# Fitting a helical minibinder to a bacterial transcription regulator

A protein surface that mixes charged, polar and nonpolar groups poses a problem of compensation: a binder must cover the nonpolar parts while replacing the hydrogen bonds that polar groups lose when water is displaced. The site considered here, on a probable transcription regulator protein from Betaproteobacteria, spreads such a mixture across helices, strands and loops. Every structure and outcome below comes from computation, not experiment.

Target sequence, possibly a single domain of the protein: MDRLTSLRVFQTIGETGSFSAAAERLGLSAAMASKHVHALEQQLGTRLFQRTTRRVSLTEAGQDYARRIALVLAQLEEADAAAMQQSVDIRGRVRLSAPISFGMRVLGGWLAGLAARYPQLEVELELSDRQVDLIDEGFDLALRITTTPLADGIVARPLARFDLLLCASPAYLEQAGTPQVPADLSQHACLRYSLYPQGTDWRLRLADGSECRVPVSGPLTANNGDVLVQAACTGMGIIYQPRFLVETHLQQGTLRLLFDSLPVRQAEVYAVYPARRHLPARVRVLVEHLRERLAGDCAGTVAQV

Starting minibinder, 73 residues: MKTLAERMRELLREYEGKATEDEREMVDIFKELIRMYEAEGYTEESDKEIRSMLERYGEDFPDMYEILKKALN

Predicted starting complex, target first:
């Protein structure tokens, strides 16, 4: 069995929940799709799919394998497209959506070299903290900071990671005391980000690498990190925010880092775009440019993936 | 002597009317596998593969497997 075809069959069955639907999408028979999956599972010595109710779903091993294989297949696709790009003029417009604070503090500087590199490429940037519907709203590309599953028909490419840091002002800490262990956070004023998918629990990594969850509450919840940082600087409470939002304040001493002896949790930035057989070259080169610039950022808090 | 494919075809025809909605896709897949192997010239390799696939996918469909496993003997 052709291994690349087997990986594509595996991926498509995971997306559709059906051997027959995946086979139809790929131009194969359902019998052939089932042979590919069987051969792949035999090669790996593990089951990748299981029966749940009336559909096929991924096992735990299958979910992990799907995430890893998505990266491999994306790299092959990009290699093919790069080879094809030698004959393609990069021009036209890309509509890009990004989070407000990320756009303001990180993205603008990293787009600057783009115009010199691709003078016929136009980027239309829209900043929003809501998750836009790419297809319905006509975006070619979005940057998202998320750990939640994406909708069907959407491709996600990791671009970078950044540290999530717990901070408070010296004035707050003098008045309320400095939390010594993560559990102490439940007794502090915690300023929460309303778009956080974990709800009111903050997740921290402990010294042994395990995760703990702390329920938190406080006087302010907001849908934007810049407001939360400003409130923390006035002494209102503790925040849990990306390094790119707090780094200047840490350097100036208007905020102090908490739990600096614990491992730092990281968030990922994804480039998100509609699934297609052929991604437009202008979108691909923009994604590659952003990936390169994020790796070279002197802010030091965002890593390329 | 009848091949595994011939025995399975008979059992699949008998079981088809009893198959649940959940089992329908897998019944159809096995019917097609048999047709494919017979069209290509049925070999020992074909026999081994059908047997292996029945064992694997039968784990998810125990009622279907109990009927179809009779072809394995």
């Amino acid at each position: 069995m052709d291994r690349l075809t087997s990986l594509r069959v595996f991926q498509t069955i995971g997306e559709t929940g059906s051997f027959s639907a995946a086979a139809e999408r790929l131009g194969l028979s359902a019998a052939m799709a089932s042979k590919h999956v069987h051969a792949l599972e035999q090669q790996l010595g593990t089951r990748l799919f299981q029966r749940t109710t009336r559909r096929v779903s991924l096992t735990e091993a299958g979910q992990d394998y799907a995430r890893r294989i998505a990266l491999v297949l994306a790299q092959l696709e990009e290699a093919d497209a790069a080879a094809m790009q030698q004959s393609v003029d990069i021009r036209g417009r890309v509509r890009l959506s990004a989070p407000i604070s990320f756009g303001m503090r990180v993205l603008g500087g990293w787009l600057a070299g783009l115009a010199a590199r691709y003078p016929q490429l136009e980027v239309e940037l829209e900043l929003s903290d809501r998750q836009v519907d790419l297809i319905d709203e006509g975006f070619d590309l979005a940057l998202r900071i998320t750990t939640t599953p994406l909708a069907d028909g959407i491709v996600a490419r990791p671009l970078a990671r950044f540290d999530l840091l717990l901070c408070a002002s010296p004035a707050y800490l003098e008045q309320a005391g400095t939390p010594q262990v993560p559990a102490d956070l439940s007794q502090h004023a915690c300023l929460r980000y309303s778009l956080y998918p974990q709800g009111t629990d903050w997740r921290l990594r402990l010294a042994d690498g395990s995760e703990c969850r702390v329920p938190v509450s406080g006087p302010l919840t907001a849908n934007n990190g810049d407001v939360l940082v400003q409130a923390a600087c006035t002494g209102m409470g503790i925040i849990y925010q990306p390094r790119f939002l707090v780094e200047t304040h840490l350097q100036q001493g208007t905020l102090r880092l908490l739990f600096d002896s614990l491992p730092v949790r990281q968030a990922e930035v994804y480039a998100v775009y509609p699934a297609r057989r052929h991604l437009p070259a202008r979108v691909r080169v923009l994604v590659e440019h952003l990936r390169e610039r994020l790796a070279g950022d002197c802010a030091g808090t965002v890593a390329q993936v | 002597m009848k091949t595994l494919a011939e025995r399975m075809r008979e059992l699949l025809r008998e079981y088809e009317g009893k198959a649940t909605e959940d089992e329908r896709e897998m019944v159809d897949i096995f019917k097609e596998l048999i047709r494919m192997y017979e069209a290509e010239g049925y070999t020992e390799e074909s026999d081994k593969e059908i047997r292996s696939m029945l064992e694997r996918y039968g784990e998810d469909f125990p009622d279907m497997y109990e009927i179809l496993k009779k072809a394995l003997n």

All mutations are in the binder. Each mutant is made from and compared with the incumbent, the best design so far, and its mutations are carried forward only if it scores above that design.

## 1. p.Glu21Asp

The p.Glu21Asp mutant scores about level with the incumbent, which stays in place. Neither acid holds a steady contact with the target from this position in helix 2, so shortening the side chain probably changes little.

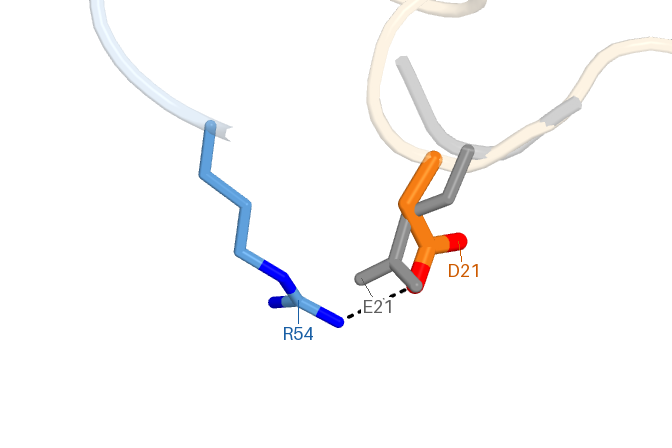
The p.Glu21Asp mutation and target Arg54, with the old side chain in gray, the new in orange and the target in blue. The close-ups each come from a single predicted structure, whose polar contacts are dashed; the text goes by what most predictions agree on, which may be fewer bonds.

## 2. p.Glu21Arg and p.Glu32Asn

Together, p.Glu21Arg and p.Glu32Asn score far below the incumbent. In helix 2, Arg21 brings positive charge near target Arg54, while Asn32 only grazes target Ala31, against which the glutamate rested. Binder Asp22 also loses its backbone hydrogen bond to target Arg51. Repulsion and lost packing may both contribute.

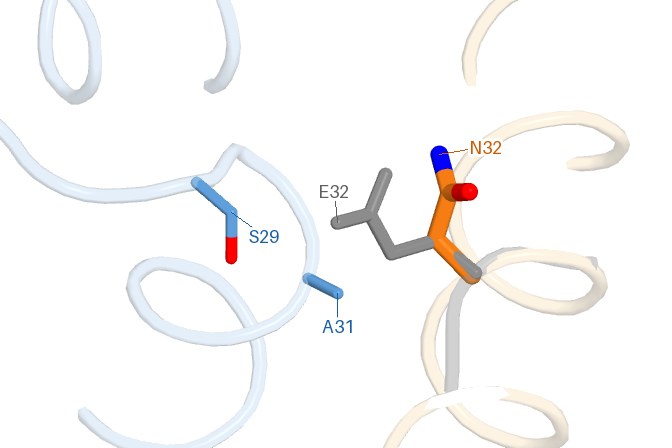
The p.Glu32Asn mutation with target Ser29 and Ala31.

## 3. p.Met53Tyr

With p.Met53Tyr, the design falls far below the incumbent. This helix 3 methionine lies against target Ser34, Lys35 and His38. Tyrosine adds a hydrogen bond to the serine but leaves the lysine, and binder Glu25 loses its bonds to target Ser18 and the Phe19 backbone. A rigid ring replacing a flexible chain may displace the binder.

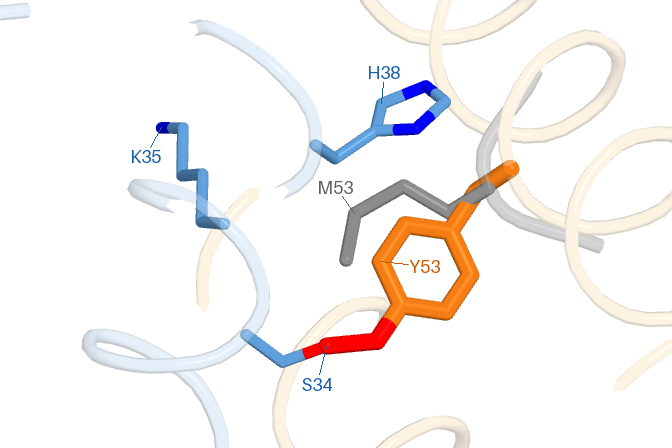
The p.Met53Tyr mutation with target Ser34, Lys35 and His38.

## 4. p.Leu33Tyr

The helix 2 mutation p.Leu33Tyr scores far below the incumbent. Tyrosine keeps leucine's contact with target Ala31 and hydrogen-bonds to target Ser34, but binder Tyr37 and Met53 lose their packing against target Lys35 and Ser34, respectively. The larger ring seems to disturb its neighbours more than the new bond repays.

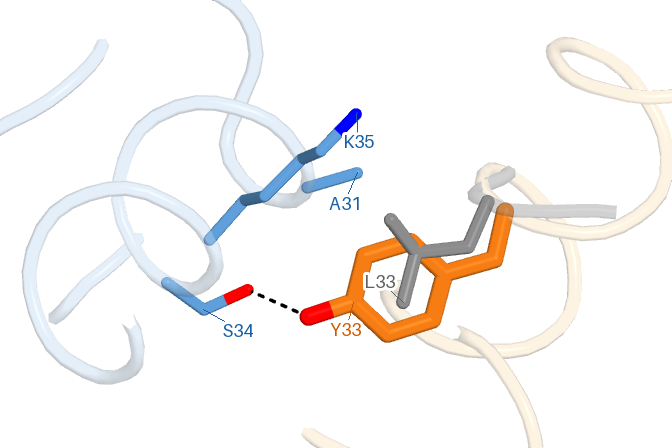
The p.Leu33Tyr mutation with target Ala31, Ser34 and Lys35.

## 5. p.Tyr57Phe

Removing a hydroxyl through p.Tyr57Phe puts the design below the incumbent. From helix 3, tyrosine nestles against target Phe19, Ser34 and His38 and hydrogen-bonds to the serine's backbone. Phenylalanine retains the aromatic partners but loses the serine, suggesting that the hydroxyl helps seat the ring.

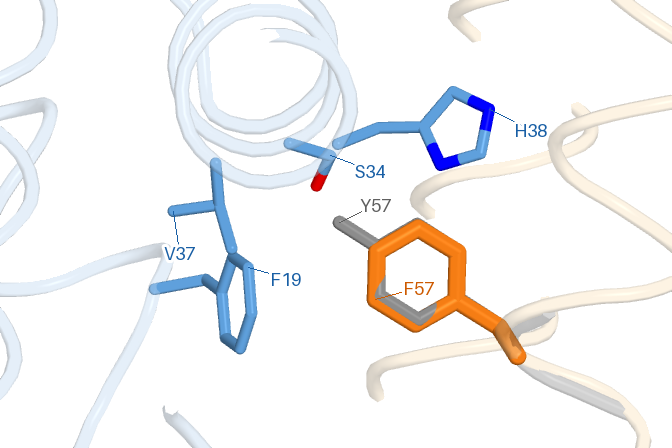
The p.Tyr57Phe mutation with target Phe19, Ser34, Val37 and His38.

## 6. p.Ser52Asn

The p.Ser52Asn mutant scores below the incumbent. Serine in helix 3 hydrogen-bonds to target His38 and Gln42, whereas asparagine merely brushes them. An amide can form such bonds too, so the difficulty is probably its length and geometry.

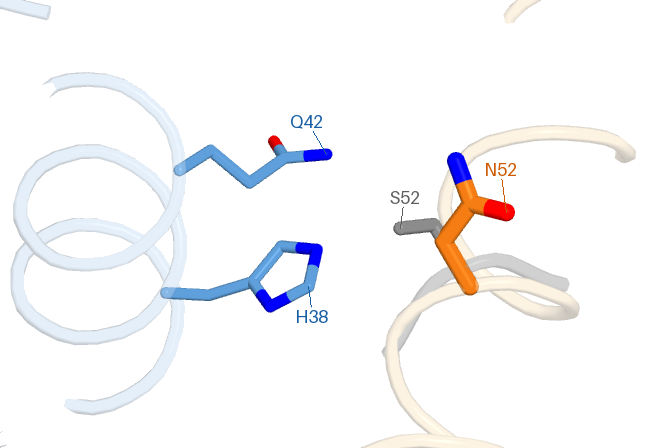
The p.Ser52Asn mutation with target His38 and Gln42.

## 7. p.Glu25Val and p.Tyr37Trp

Combining p.Glu25Val with p.Tyr37Trp in helix 2 drops the design far below the incumbent. Glu25 accepts hydrogen bonds from target Ser18 and Ser20 and from the backbone of target Phe19 and Ser20; valine's hydrocarbon side chain can accept none. Trp37 hardly meets target Lys35, the tyrosine's packing partner. The lost network is a plausible cause, although neither mutation is tested alone.

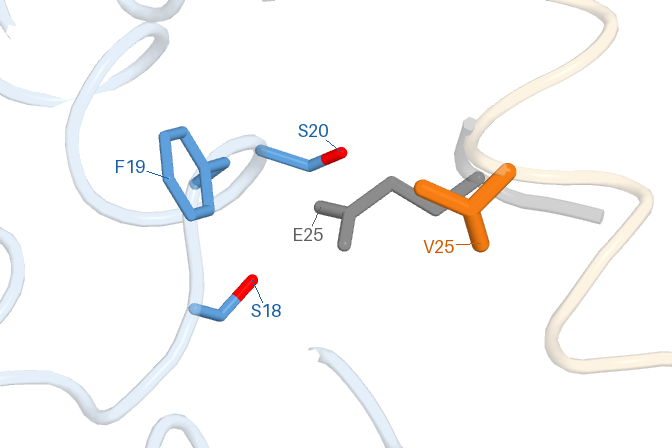
The p.Glu25Val mutation with target Ser18, Phe19 and Ser20.

## 8. p.Met53Arg and p.Tyr57Phe

The mutant carrying p.Met53Arg and p.Tyr57Phe scores far below the incumbent. It cannot be placed reliably on the target, so its contacts are unknown. Because p.Tyr57Phe alone costs less, arginine probably adds harm, perhaps by forcing a long, charged chain into methionine's place beside target Lys35.

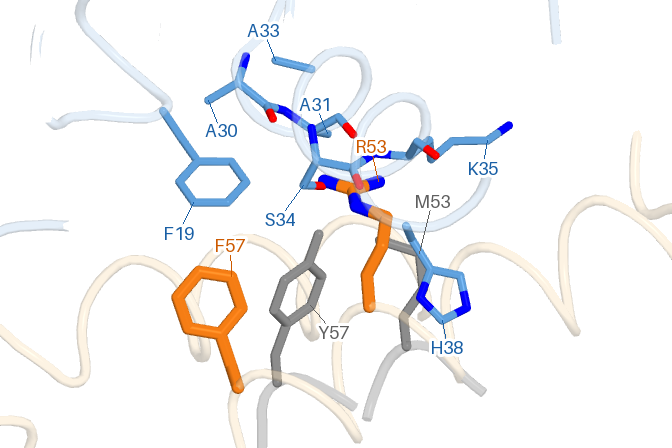
The p.Tyr57Phe and p.Met53Arg mutations, overlaid on the earlier design's pose, with target residues including Phe19, Ser34, Lys35 and His38.

## 9. p.Glu32Tyr and p.Arg56Asp

Pairing p.Glu32Tyr with p.Arg56Asp leaves the design far below the incumbent, with no dependable model of the complex. Arg56 in helix 3 ordinarily forms a salt bridge with target Glu41 and a hydrogen bond to the backbone of target Phe49. Aspartate would be expected to forfeit both and repel the glutamate, though Tyr32 may share responsibility.

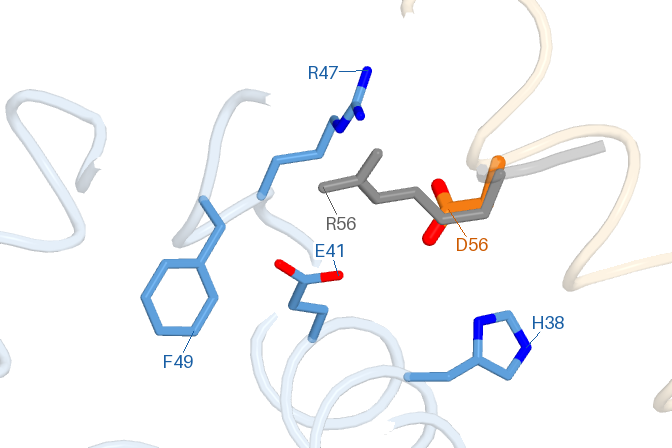
The p.Arg56Asp mutation with target His38, Glu41, Arg47 and Phe49.

## 10. p.Glu32Val and p.Met53Thr

The combination of p.Glu32Val and p.Met53Thr scores far below the incumbent, and its position on the target is uncertain. Both new residues are short and β-branched, a shape that helices disfavor. They may also fail to reach target Ala31 and the target surface around Ser34, Lys35 and His38, which their predecessors cover.

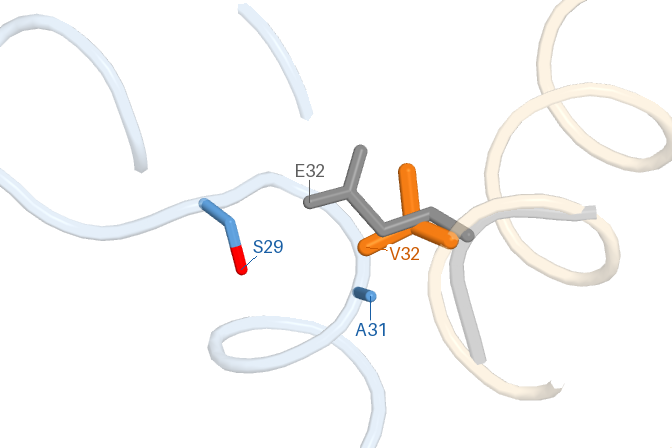
The p.Glu32Val mutation, overlaid on the earlier design's pose, with target Ser29 and Ala31.

## 11. p.Glu21Asn and p.Glu25Thr

With p.Glu21Asn and p.Glu25Thr, the design scores below the incumbent. Binder position 21 still has no steady partner, while Thr25 keeps only a glancing contact with target Ser20 in place of glutamate's hydrogen bonds. Binder Ile29 also slips off target Phe19 and Ser34. Although the mutations are not separated, the contacts suggest that position 25 needs reach as well as polarity.

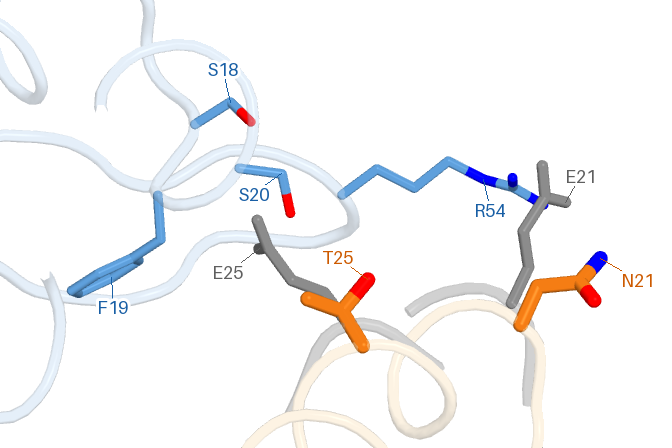
The p.Glu25Thr and p.Glu21Asn mutations with target Ser18, Phe19, Ser20 and Arg54.

## 12. p.Glu49Asp and p.Phe61Tyr

Together, p.Glu49Asp and p.Phe61Tyr score above the incumbent, and both are carried forward. Shortening the acid in helix 3 removes its salt bridge to target Lys35, while Tyr61, in the following loop, leans on target Arg51 as phenylalanine did. Elsewhere, binder Glu32 gains hydrogen bonds to target Ser29 and the Ala31 backbone. Contacts at the mutated positions do not explain the gain, and neither mutation can be credited alone.

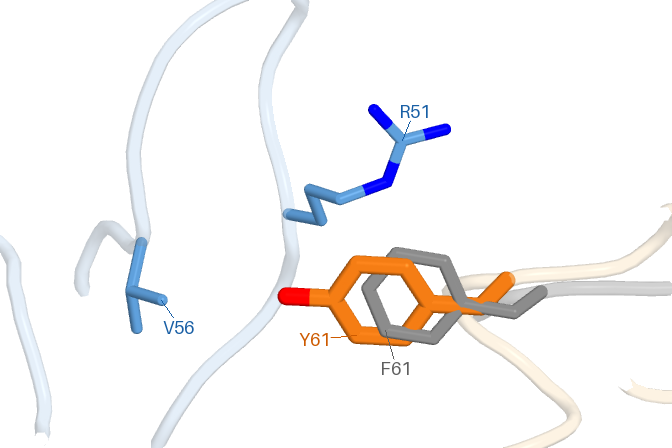
The p.Phe61Tyr mutation with target Arg51 and Val56.

## 13. p.Asp22Lys and p.Arg56Glu

The charge reversals p.Asp22Lys and p.Arg56Glu score far below the new incumbent and yield no trustworthy placement. In the incumbent, Asp22 in helix 2 pairs with target Arg51 and lies against target Arg54, while binder Arg56 pairs with target Glu41. Each reversal presumably turns an attraction into a repulsion, but their shares are unknown.

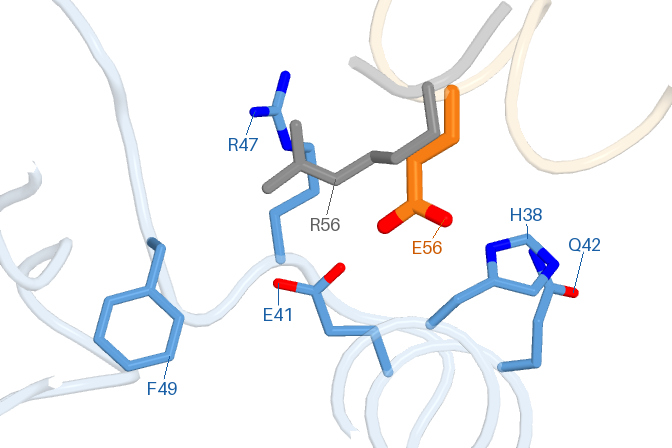
The p.Arg56Glu mutation with target His38, Glu41, Gln42, Arg47 and Phe49.

## 14. p.Tyr57Phe

Applied to the current incumbent, p.Tyr57Phe scores below it. The hydrogen bond to the backbone of target Ser34 disappears again, and the ring now rests only against target Phe19. A loss in both backgrounds strengthens the inference that the hydroxyl positions this side chain.

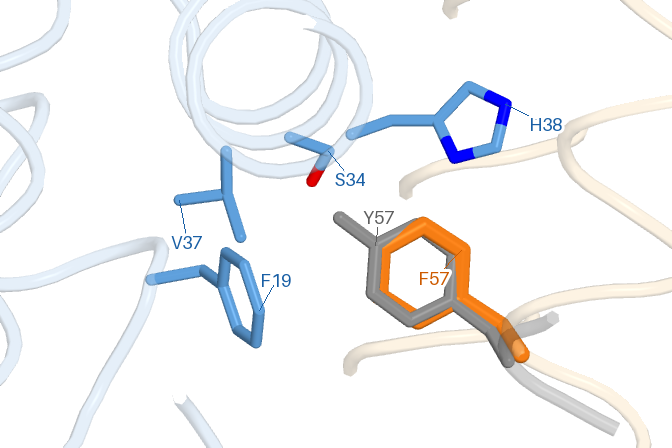
The p.Tyr57Phe mutation with target Phe19, Ser34, Val37 and His38.

## 15. p.Ile29Asp

The p.Ile29Asp mutant falls far below the incumbent, and its arrangement on the target is unresolved. Isoleucine in helix 2 covers a largely nonpolar patch formed by target Phe19, Ala30 and Ser34. A carboxylate there would probably have to shed water without finding a compensating charge.

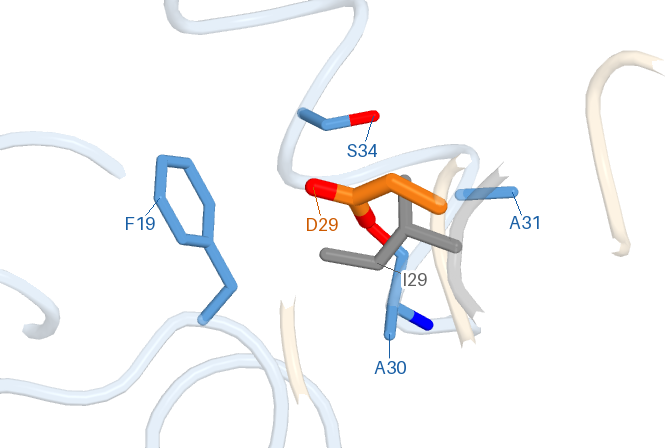
The p.Ile29Asp mutation, overlaid on the earlier design's pose, with target Phe19, Ala30, Ala31 and Ser34.

## 16. p.Ile29Phe

Introducing p.Ile29Phe puts the design far below the incumbent, again without a reliable complex. Hydrophobicity alone therefore seems insufficient beside target Phe19 and Ala30: a space that suits branched isoleucine may not admit a broad, flat ring.

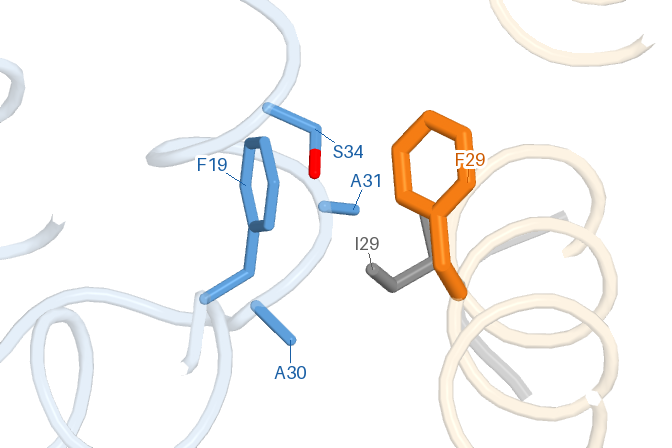
The p.Ile29Phe mutation with target Phe19, Ala30, Ala31 and Ser34.

## 17. p.Asp60Met

The p.Asp60Met mutant scores above the incumbent and replaces it. Methionine in helix 3 gives up aspartate's salt bridge to target Arg47, keeps the packing against target Gln50 and Arg51 and the backbone hydrogen bond to the latter, and newly reaches target Phe49 and Val56. Covering these nonpolar strand residues apparently outweighs losing both the salt bridge and the hydrogen bonds recently gained by binder Glu32.

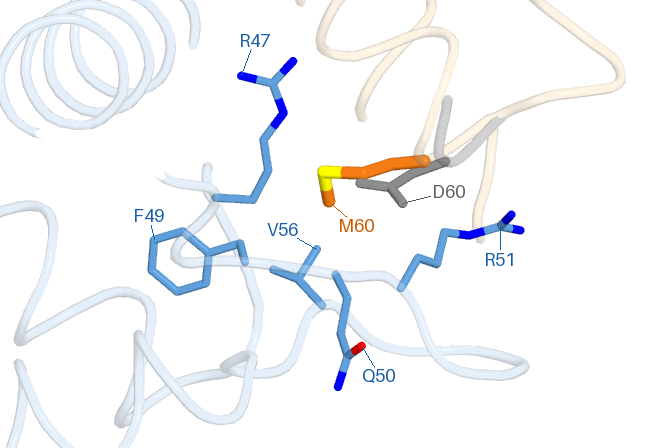
The p.Asp60Met mutation with target Arg47, Phe49, Gln50, Arg51 and Val56.

## The resulting design and what the target asks of a binder

The best design overall carries p.Glu49Asp, p.Asp60Met and p.Phe61Tyr. It scores far above the starting design, and its interface is predicted with confidence.

Final sequence: MKTLAERMRELLREYEGKATEDEREMVDIFKELIRMYEAEGYTEESDKDIRSMLERYGEMYPDMYEILKKALN

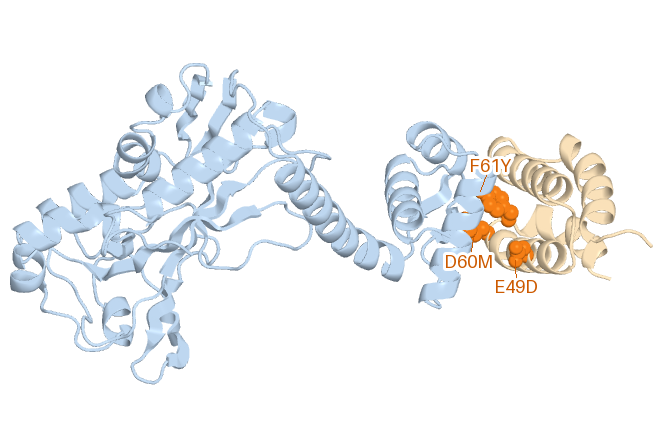
The whole final complex, with the target in pale blue, the binder in pale orange and side chains that differ from the start as orange spheres.

The predictions favor an interface carried by binder helices 2 and 3, with closely fitted side chains at its centre: branched, nonpolar Ile29 against target Phe19 and Ala30, aliphatic Leu33 against target Ala31, flexible Met53 along the target helix, and Tyr57 with its hydroxyl on the target backbone.

Around this centre, they favor polar groups of suitable length and charge. Binder Glu25 reaches target Ser18 and Ser20, and the small binder Ser52 bridges target His38 and Gln42. Binder Asp22 and Arg56 complement target Arg51 and Glu41, although support for all these charged binder residues comes from paired mutations. At binder position 60, a long nonpolar chain reaching target Phe49 and Val56 is preferred to a salt-bridging aspartate. Binder Asp49 and Tyr61 are supported only as a pair.

The predictions disfavor aromatic bulk at binder positions 29, 33 and 53, charge in the packed centre, removal of the Tyr57 hydroxyl, and combinations that shorten Glu25 or reverse the charges at positions 22 and 56. An added hydrogen bond does not appear to repay disturbance of the contacts around it.